The starting design was a 91-residue, three-helix minibinder set against a short helix and the neighbouring strands and loops of an LCCL domain-containing protein from the Colletotrichum gloeosporioides species complex. All structures and binding effects described here were computed, not measured.

Target sequence: MAAPTQVTIRDLNGTWRMSKTLSDDLGPSLALQGMPWILRKAVSYATITGKLSQTQDDKGITSIAIQQTASGGIKGEDEKHKLDGAENIHGSLMFGAQHVRSSWLDVKTTNPLSLSGEPLDPYLLQGWLDEEQPGQPGHITVNVINERAGWKADQVWGFSNIDGQRYRIAKFLVSKGEEIAPVRVVYEWVGRE

Starting binder sequence: GGEDEEEEEEDEIEFKRRVKLLKWMLQRLEQAIKTMKKKGDDEDEKNAEKIEKAAEKLRDIKRLAENGEVDKDELEEALDEFMEDGEEEEE

Predicted complex (target, then binder):
């Protein structure tokens, strides 16, 4: 379902389902990250649901944890993001060690940068609903570097209208050398539980 | 025991991680087959046959690992070969 208006980038708590019909094909981006074709095909049939917990500590720093489940009740790899821009190392079962940074992002900043210091591609900055308030960035950015495999992924999270309905969106740009794979992932709201 | 016990413990941890990856992949393949058979599409049936073959390869590797017939390096090599074979059917 579309995201209710009271669900914002500042309160994403709840359960979200990846839309297979509204999302781009993830195949090219997964291939760039090193997933074999047969596994990419199998994963394309899965329904991914994430239970998202968003909290703020006593210093005002936001943390996001996502418990992912695939079709048939199969648990996926959890995500954890602290929105302070600091580097963390994540051990992915499939992809190995990844250097992850997460932070708030103002997409209207002149020449916004990825958390690894490069300019963010315009693809990641376009198509968003303007839900920012003064002094409160309206988006989240994530930077993932897999040095061993030689790829990088930049993400921006926010909300967009699709066919007149409001959805949570994550836009990804995976790059490896000269190859790039942009992906728009659309999430449907399931509920607060 | 210091270093020798640490290396054996590291190898066991790595072996278990590879078995966990193997099981993760097998679960995805098996669930995909179940989903595709439910839909009954001709293209899905063709993909189901390919995915079933891949799942059988992973089941064979899993059997070897569970029987103690492969060590950490042999398991890694078998999974690497699986990954390479999985690329053949793209397009």
């Amino acid at each position: 379902m579309a995201a209710p208006t009271q669900v914002t980038i500042r309160d994403l708590n709840g359960t979200w389902r990846m839309s297979k019909t509204l999302s781009d094909d993830l195949g090219p981006s997964l291939a760039l990250q090193g997933m074999p074709w047969i596994l990419r095909k199998a994963v394309s049939y899965a329904t991914i649901t994430g239970k998202l917990s968003q909290t703020q500590d006593d210093k005002g720093i936001t943390s996001i944890a996502i418990q992912q489940t695939a079709s048939g009740g199969i648990k996926g790899e959890d995500e954890k993001h602290k929105l302070d821009g600091a580097e963390n190392i994540h051990g992915s079962l499939m992809f190995g060690a990844q250097h992850v940074r997460s932070s708030w992002l103002d997409v209207k900043t002149t020449n916004p940068l990825s958390l690894s210091g490069e300019p963010l591609d315009p693809y990641l900055l376009q198509g968003w609903l303007d839900e920012e308030q003064p002094g409160q960035p309206g988006h989240i950015t994530v930077n993932v570097i897999n040095e061993r495999a030689g790829w990088k992924a930049d993400q921006v999270w926010g909300f967009s209208n699709i066919d007149g309905q409001r959805y949570r969106i994550a836009k990804f740009l995976v790059s490896k050398g000269e190859e790039i794979a942009p992906v728009r992932v659309v999430y449907e709201w399931v509920g607060r539980e | 025991g210091g270093e020798d016990e640490e290396e054996e413990e590291e190898d066991e941890i790595e072996f278990k991680r590879r078995v966990k990856l193997l099981k993760w992949m097998l679960q995805r393949l098996e669930q995909a087959i179940k989903t595709m058979k439910k839909k009954g599409d001709d293209e899905d049936e063709k993909n189901a046959e390919k995915i079933e073959k891949a799942a059988e390869k992973l089941r064979d590797i899993k059997r070897l690992a569970e029987n103690g017939e492969v060590d950490k390096d042999e398991l890694e090599e078998a999974l690497d070969e699986f990954m390479e074979d999985g690329e053949e059917e793209e397009e």

Binder helix 1 ran from target Leu93 and Met94, past Leu39 and Ile74, to Tyr45. Helix 2 lay along the target helix between Trp37 and Tyr45, and helix 3 met its N-terminal end near Pro36. Each mutant was made from, and compared with, the best design so far, termed the incumbent.

R28M+F82Y replaced binder Arg28, which grazed target Leu39, Ala42 and Ile74 to Gly76, and binder Phe82, which grazed target Ile38. Predicted binding was on par with the incumbent's, and neither mutation was kept. Met28 settled among target Leu39, Val43, Ala70 and Ile74, while Tyr82 remained peripheral. Losses elsewhere, including a backbone hydrogen bond to target Ile38, may have offset the closer packing.

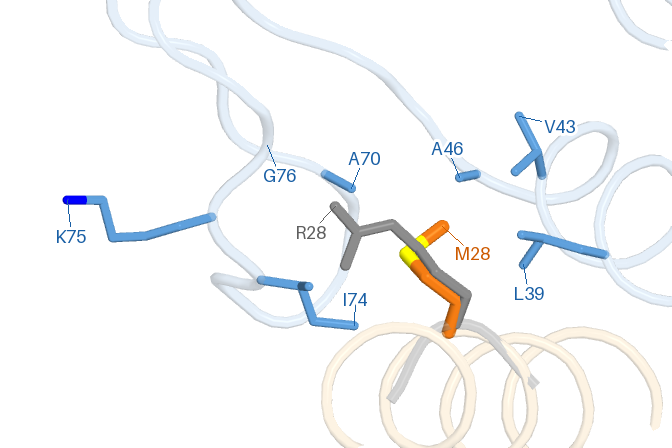
R28M near target Leu39, Val43, Ala70 and Ile74, with the old side chain gray, the new one orange and target residues blue. Dashes in these pictures mark polar contacts in a single prediction; the text counts only contacts that most of the models share.

R28Q+K50G changed the same arginine along with binder Lys50, which rested on target Trp37. The mutant was expected to bind about as well as the incumbent and was set aside. Gln28 reached target Leu39, Val43 and Ile74, but Gly50 gave up the tryptophan contact, so the two effects may have cancelled.

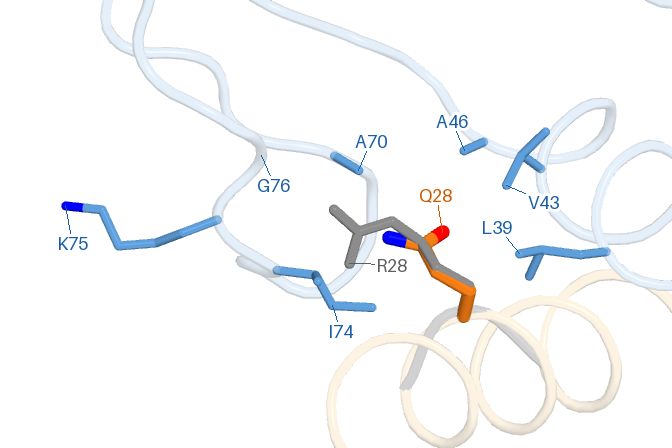
R28Q with target Leu39, Val43 and Ile74.

R28M+E89A altered the loosely engaged Arg28 together with binder Glu89, which lay against target Trp37. The prediction was a gain in affinity, and this mutant became the incumbent. Met28 fitted against target Val43, Ala70 and Ile74, Ala89 kept the tryptophan contact, and binder Trp24 hydrogen-bonded to the backbone of target Lys75. Both mutations removed charge beside nonpolar surface, plausibly making burial less costly. Since R28M had brought no gain alongside F82Y, it could not be credited alone.

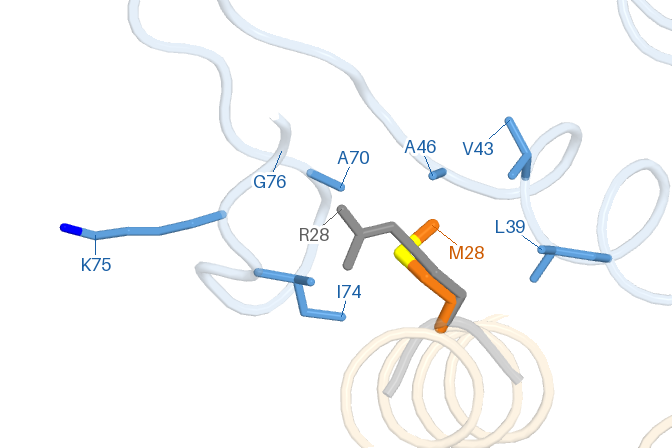
R28M with target Val43, Ala70 and Ile74.

D44H+I51L+A54V+E87M replaced two acidic binder residues: Asp44, hydrogen-bonded to target Tyr45, and Glu87, salt-bridged to target Arg40. It also changed Ile51, which touched target Ile38 and Ala42, and Ala54, another neighbour of Ile38. As modelled, the mutant underperformed the incumbent. His44 and Met87 did not keep those polar bonds, Leu51 shifted to target Lys41, and Val54 stayed on target Ile38. Binder Asn47 also lost its hydrogen bond to the tyrosine, making the loss of polar pairings a plausible cause.

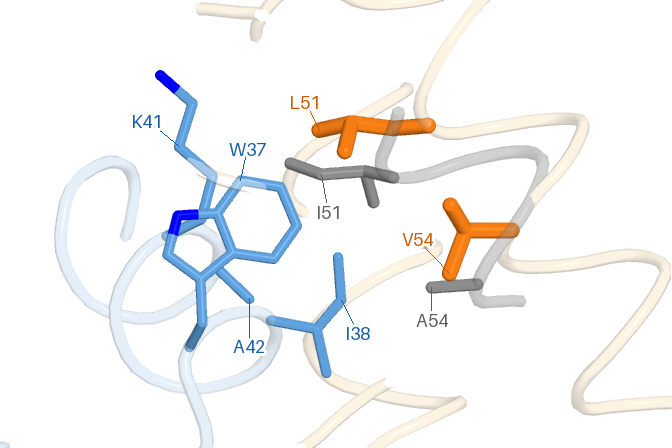
I51L and A54V with target Trp37, Ile38, Lys41 and Ala42.

A32W+E87L changed binder Ala32, which faced target Ala42 and Tyr45, and Glu87, which touched target Pro36 as well as Arg40. The pair was predicted to make the binder inferior to the incumbent. Trp32 reached no new partner despite its bulk, and Leu87 kept the proline contact without the salt bridge. Crowding at position 32, the missing charge pair, or both could have been responsible.

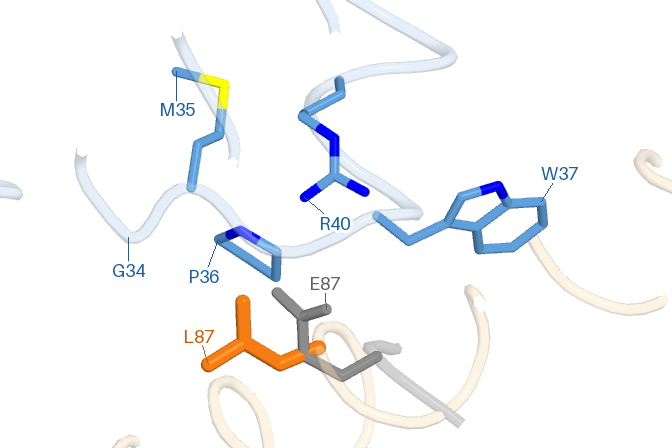
E87L with target Pro36, Trp37 and Arg40.

E90D shortened binder Glu90, a tail residue leaning on target Trp37. Its computed binding was essentially indistinguishable from the incumbent's, and it was not kept. Asp90 made no lasting contact with the target, which suggested that the tail's contact at this position contributed little.

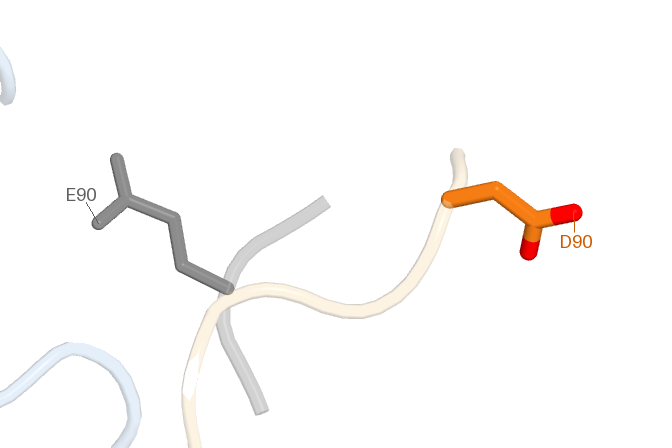
E90D, with the old binder laid onto the new pose and no target residue near enough to be drawn.

K50N+G86S replaced binder Lys50, on target Trp37, and Gly86, which only brushed target Pro36 to Ile38. Predicted binding matched that of the incumbent, which stayed in place. Asn50 still touched the tryptophan, and Ser86 met target Ile38. Both sites appeared to accept a small polar side chain without evident benefit.

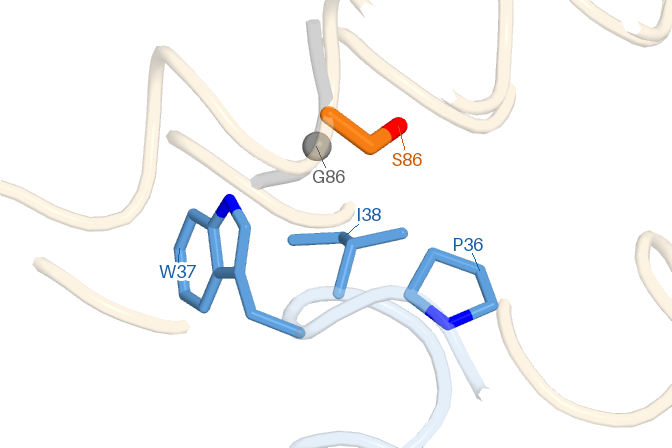
G86S with target Pro36, Trp37 and Ile38.

R17M changed binder Arg17, which lay against target Leu93. The mutant was expected to bind about as avidly as the incumbent and was not carried forward. Met17 made the same contact, so the aliphatic stem of arginine probably already supplied what the leucine needed.

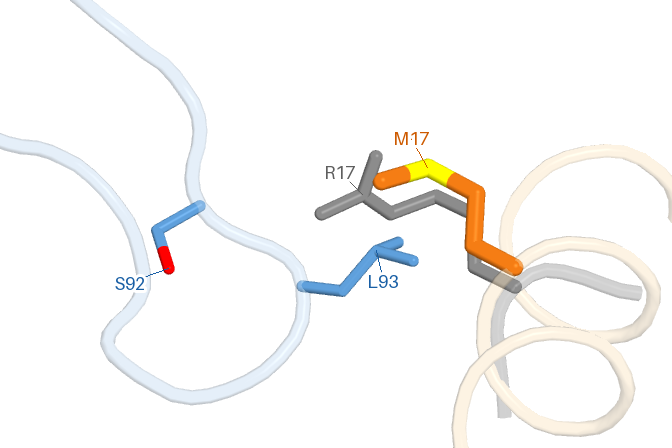
R17M with target Ser92 and Leu93.

Q27W+A32F put aromatic rings in place of binder Gln27, on target Ile74, and Ala32, on target Ala42 and Tyr45. The prediction was a large loss in affinity. Trp27 stayed on the isoleucine, while Phe32 extended from target Ala42 to Ala46 and Ile74. Binder Met28 lost target Ala70, and binder Trp24 lost its hydrogen bond to target Lys75. Together with the A32W mutant, this suggested that a large ring at position 32 disturbed nearby packing, although neither substitution was tested alone.

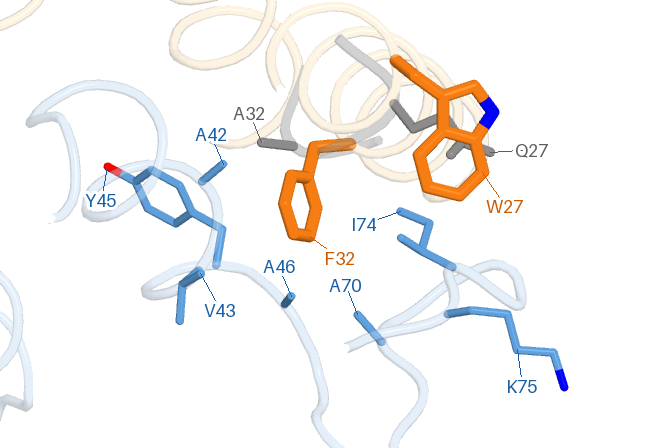
A32F and Q27W with target Ala42, Tyr45, Ala46 and Ile74.

T35V changed binder Thr35, which made only glancing contact with target Tyr45. As modelled, the mutant outperformed the incumbent and replaced it. Val35 sat against the tyrosine, and binder Glu87 gained a hydrogen bond to the backbone of target Trp37, although some contacts elsewhere lapsed. Exchanging a hydroxyl for a methyl group preserved the branched shape and probably gave the aromatic ring a better nonpolar partner.

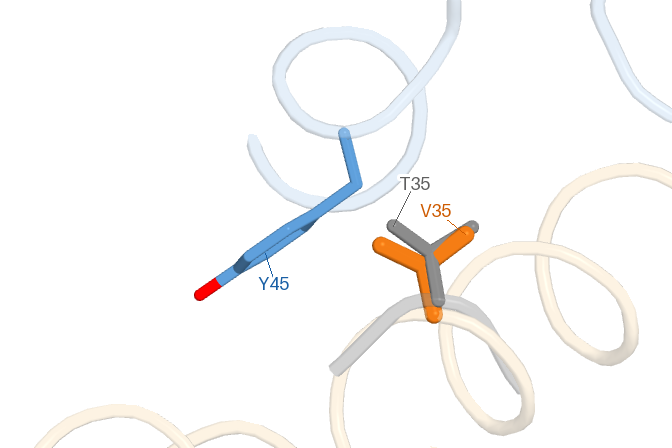
T35V with target Tyr45.

Q27K+D41G+I51L+A54F altered binder Gln27, on target Ile74, binder Asp41, a loop residue with no stable target contact, and binder Ile51 and Ala54, both on target Ile38. The combination was predicted to make the binder superior, and it became the incumbent. Leu51 spanned target Ile38, Lys41 and Ala42, and Phe54 lay against that same isoleucine. Lys27 kept its predecessor's contact, and Gly41 stayed off the interface. Binder Leu29, Met36 and Lys39 also gained contacts with target Ile38, Lys41 and Tyr45, respectively. Fuller enclosure of the target helix was a likely reason, but no mutation was isolated, and I51L had earlier appeared in a mutant that fared worse.

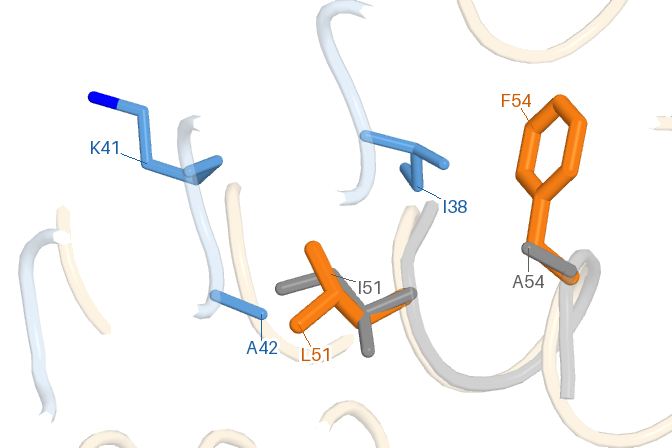
I51L and A54F with target Ile38, Lys41 and Ala42.

L21F+M83Q replaced binder Leu21, on target Leu93 and Met94, and binder Met83, on target Pro36. Computed binding was far looser than the incumbent's. Phe21 additionally reached target Pro36 and Leu39, and Gln83 hydrogen-bonded to the backbone of target Gly34. However, the pose shifted, and binder Met25, Leu29 and Met36 lost contacts. The larger ring may have levered helix 1 out of position, at a cost that the new interactions did not repay.

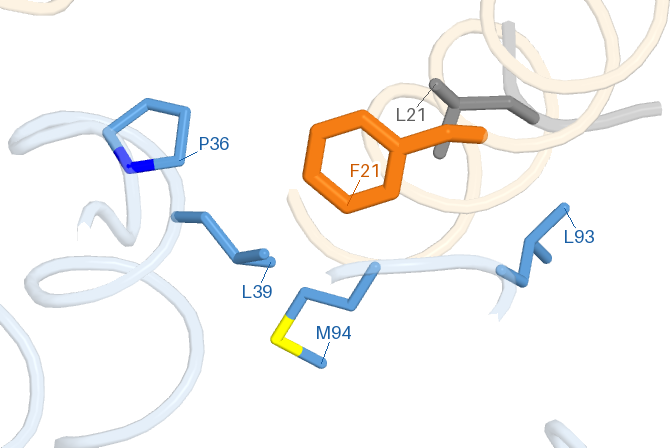
L21F with target Pro36, Leu39, Leu93 and Met94.

L21K+K27Q+Q31R+E87P changed binder Leu21, on target Leu93 and Met94, binder Lys27 and Gln31, both beside target Ile74, and binder Glu87, bonded to target Trp37 and Arg40. Predicted binding was far worse than the incumbent's. Lys21, Gln27 and Arg31 retained their predecessors' partners, whereas Pro87 disengaged and binder Gly86 lost its backbone hydrogen bond to target Ile38. Proline may have distorted the end of helix 3, and the charge of Lys21 probably suited its nonpolar surroundings poorly.

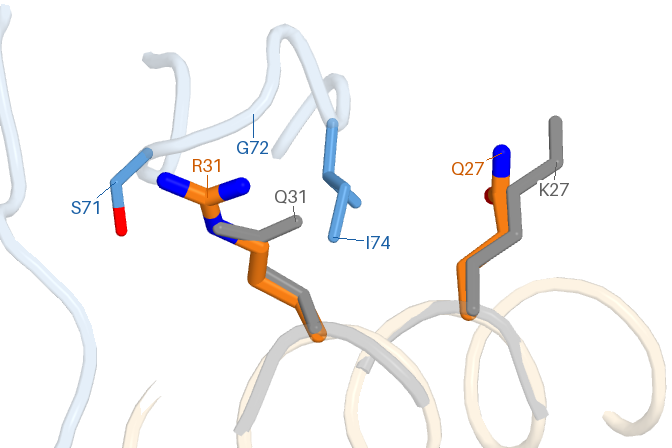
Q31R and K27Q with target Ser71, Gly72 and Ile74.

L29K+A89R replaced binder Leu29, on target Ile38 and Leu39, and binder Ala89, on target Trp37. The mutant was expected to bind much less avidly than the incumbent. Lys29 held only the isoleucine, Arg89 found no stable partner, and binder Phe82 parted from target Ile38. Both mutations brought positive charge to hydrophobic contacts on a target helix already carrying Arg40 and Lys41, a likely source of the penalty.

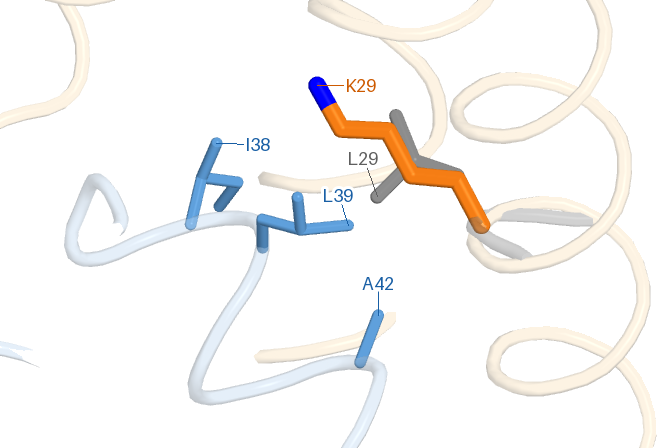
L29K with target Ile38, Leu39 and Ala42.

A89L+E90I changed binder Ala89 and Glu90, both in contact with target Trp37. The prediction was a loss in affinity relative to the incumbent. Ile90 remained on the tryptophan, but Leu89 did not. Added hydrophobicity was apparently not enough, and leucine may have been too large for the space alanine occupied.

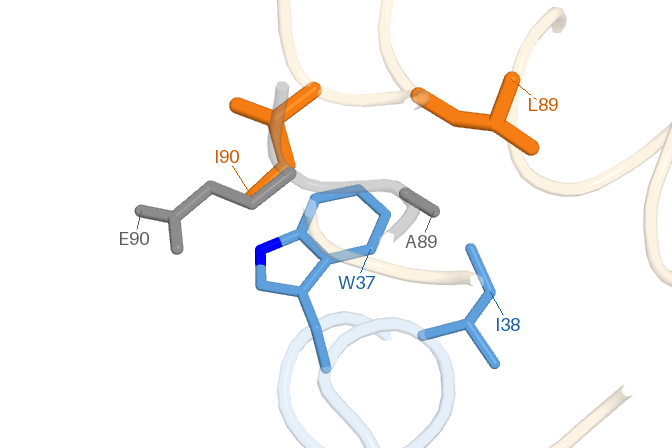
A89L and E90I with target Trp37 and Ile38.

K27Q+A89P altered binder Lys27, on target Ile74, and binder Ala89, on target Trp37. As modelled, the mutant underperformed the incumbent. Both new residues kept those partners, but the backbone hydrogen bonds were rearranged: binder Gly86 exchanged target Ile38 for Arg40, and binder Asp85 bonded to target Trp37. Proline, which lacks an amide hydrogen, may have reshaped the last turn of helix 3, though a contribution from K27Q could not be excluded.

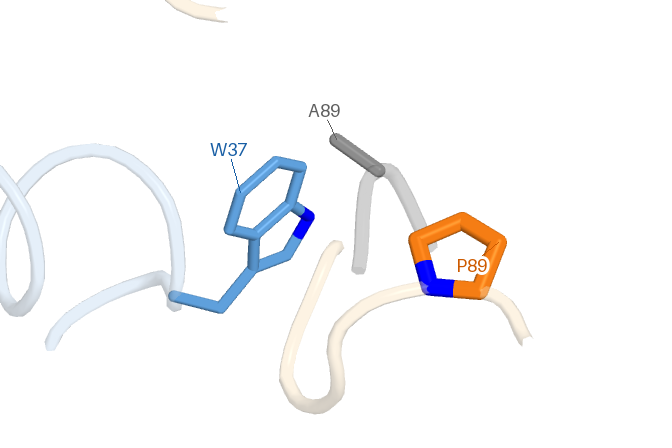
A89P with target Trp37, the old binder laid onto the new pose.

K39I+L51I+E87K+E90M replaced binder Lys39, on target Tyr45, and Leu51, on target Ile38, Lys41 and Ala42, along with binder Glu87, bonded to target Trp37 and Arg40, and Glu90, on the same tryptophan. These mutations were predicted to make the binder far inferior to the incumbent. Ile39 and Met90 preserved their contacts, Ile51 lost target Ala42, and Lys87 retained only target Pro36. Charge reversal beside the target arginine was a plausible cause, consistent with the poorer outcome of every mutant that replaced Glu87.

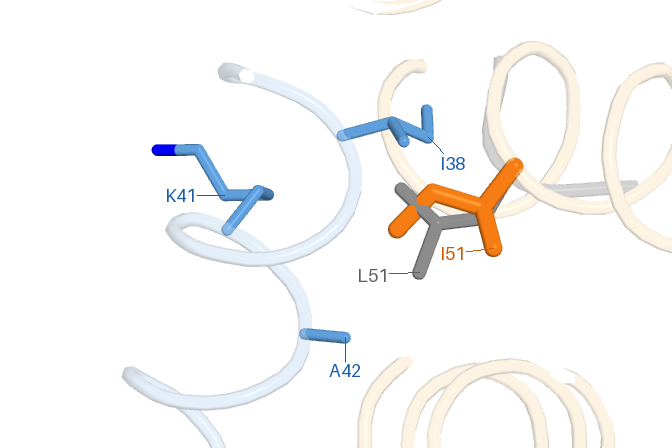
L51I with target Ile38, Lys41 and Ala42.

The best design overall carried Q27K+R28M+T35V+D41G+I51L+A54F+E89A. It was predicted to bind far better than the starting design, and its interface was modelled with confidence.

Final binder sequence: GGEDEEEEEEDEIEFKRRVKLLKWMLKMLEQAIKVMKKKGGDEDEKNAEKLEKFAEKLRDIKRLAENGEVDKDELEEALDEFMEDGEEAEE

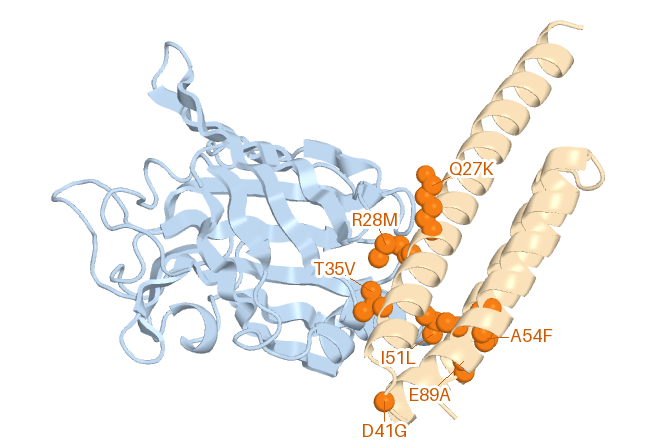
The whole final complex, with the target pale blue, the binder pale orange and the side chains that differ from the start as orange spheres.

The predictions favoured a binder that enclosed the target helix from Trp37 to Tyr45 in well-fitted nonpolar side chains. Binder Val35 against target Tyr45 was the only gain traced to a single mutation. Combined mutations supported binder Leu29, Leu51 and Phe54 around target Ile38, binder Met28 against target Val43, Ala70 and Ile74, and binder Leu21 on target Leu93 and Met94. They also favoured small residues at binder positions 32 and 89, and a glutamate at 87 to pair with target Arg40 and the backbone of Trp37. Binder positions 17, 50 and 90 appeared more tolerant.

The changes to avoid, each inferred from mutants carrying several mutations, were large rings at binder positions 21 and 32, positive charge at 21, 29 and 89, bulk at 89, replacement of Glu87, and proline near the end of helix 3, where the modelled binder and target backbones hydrogen-bonded directly.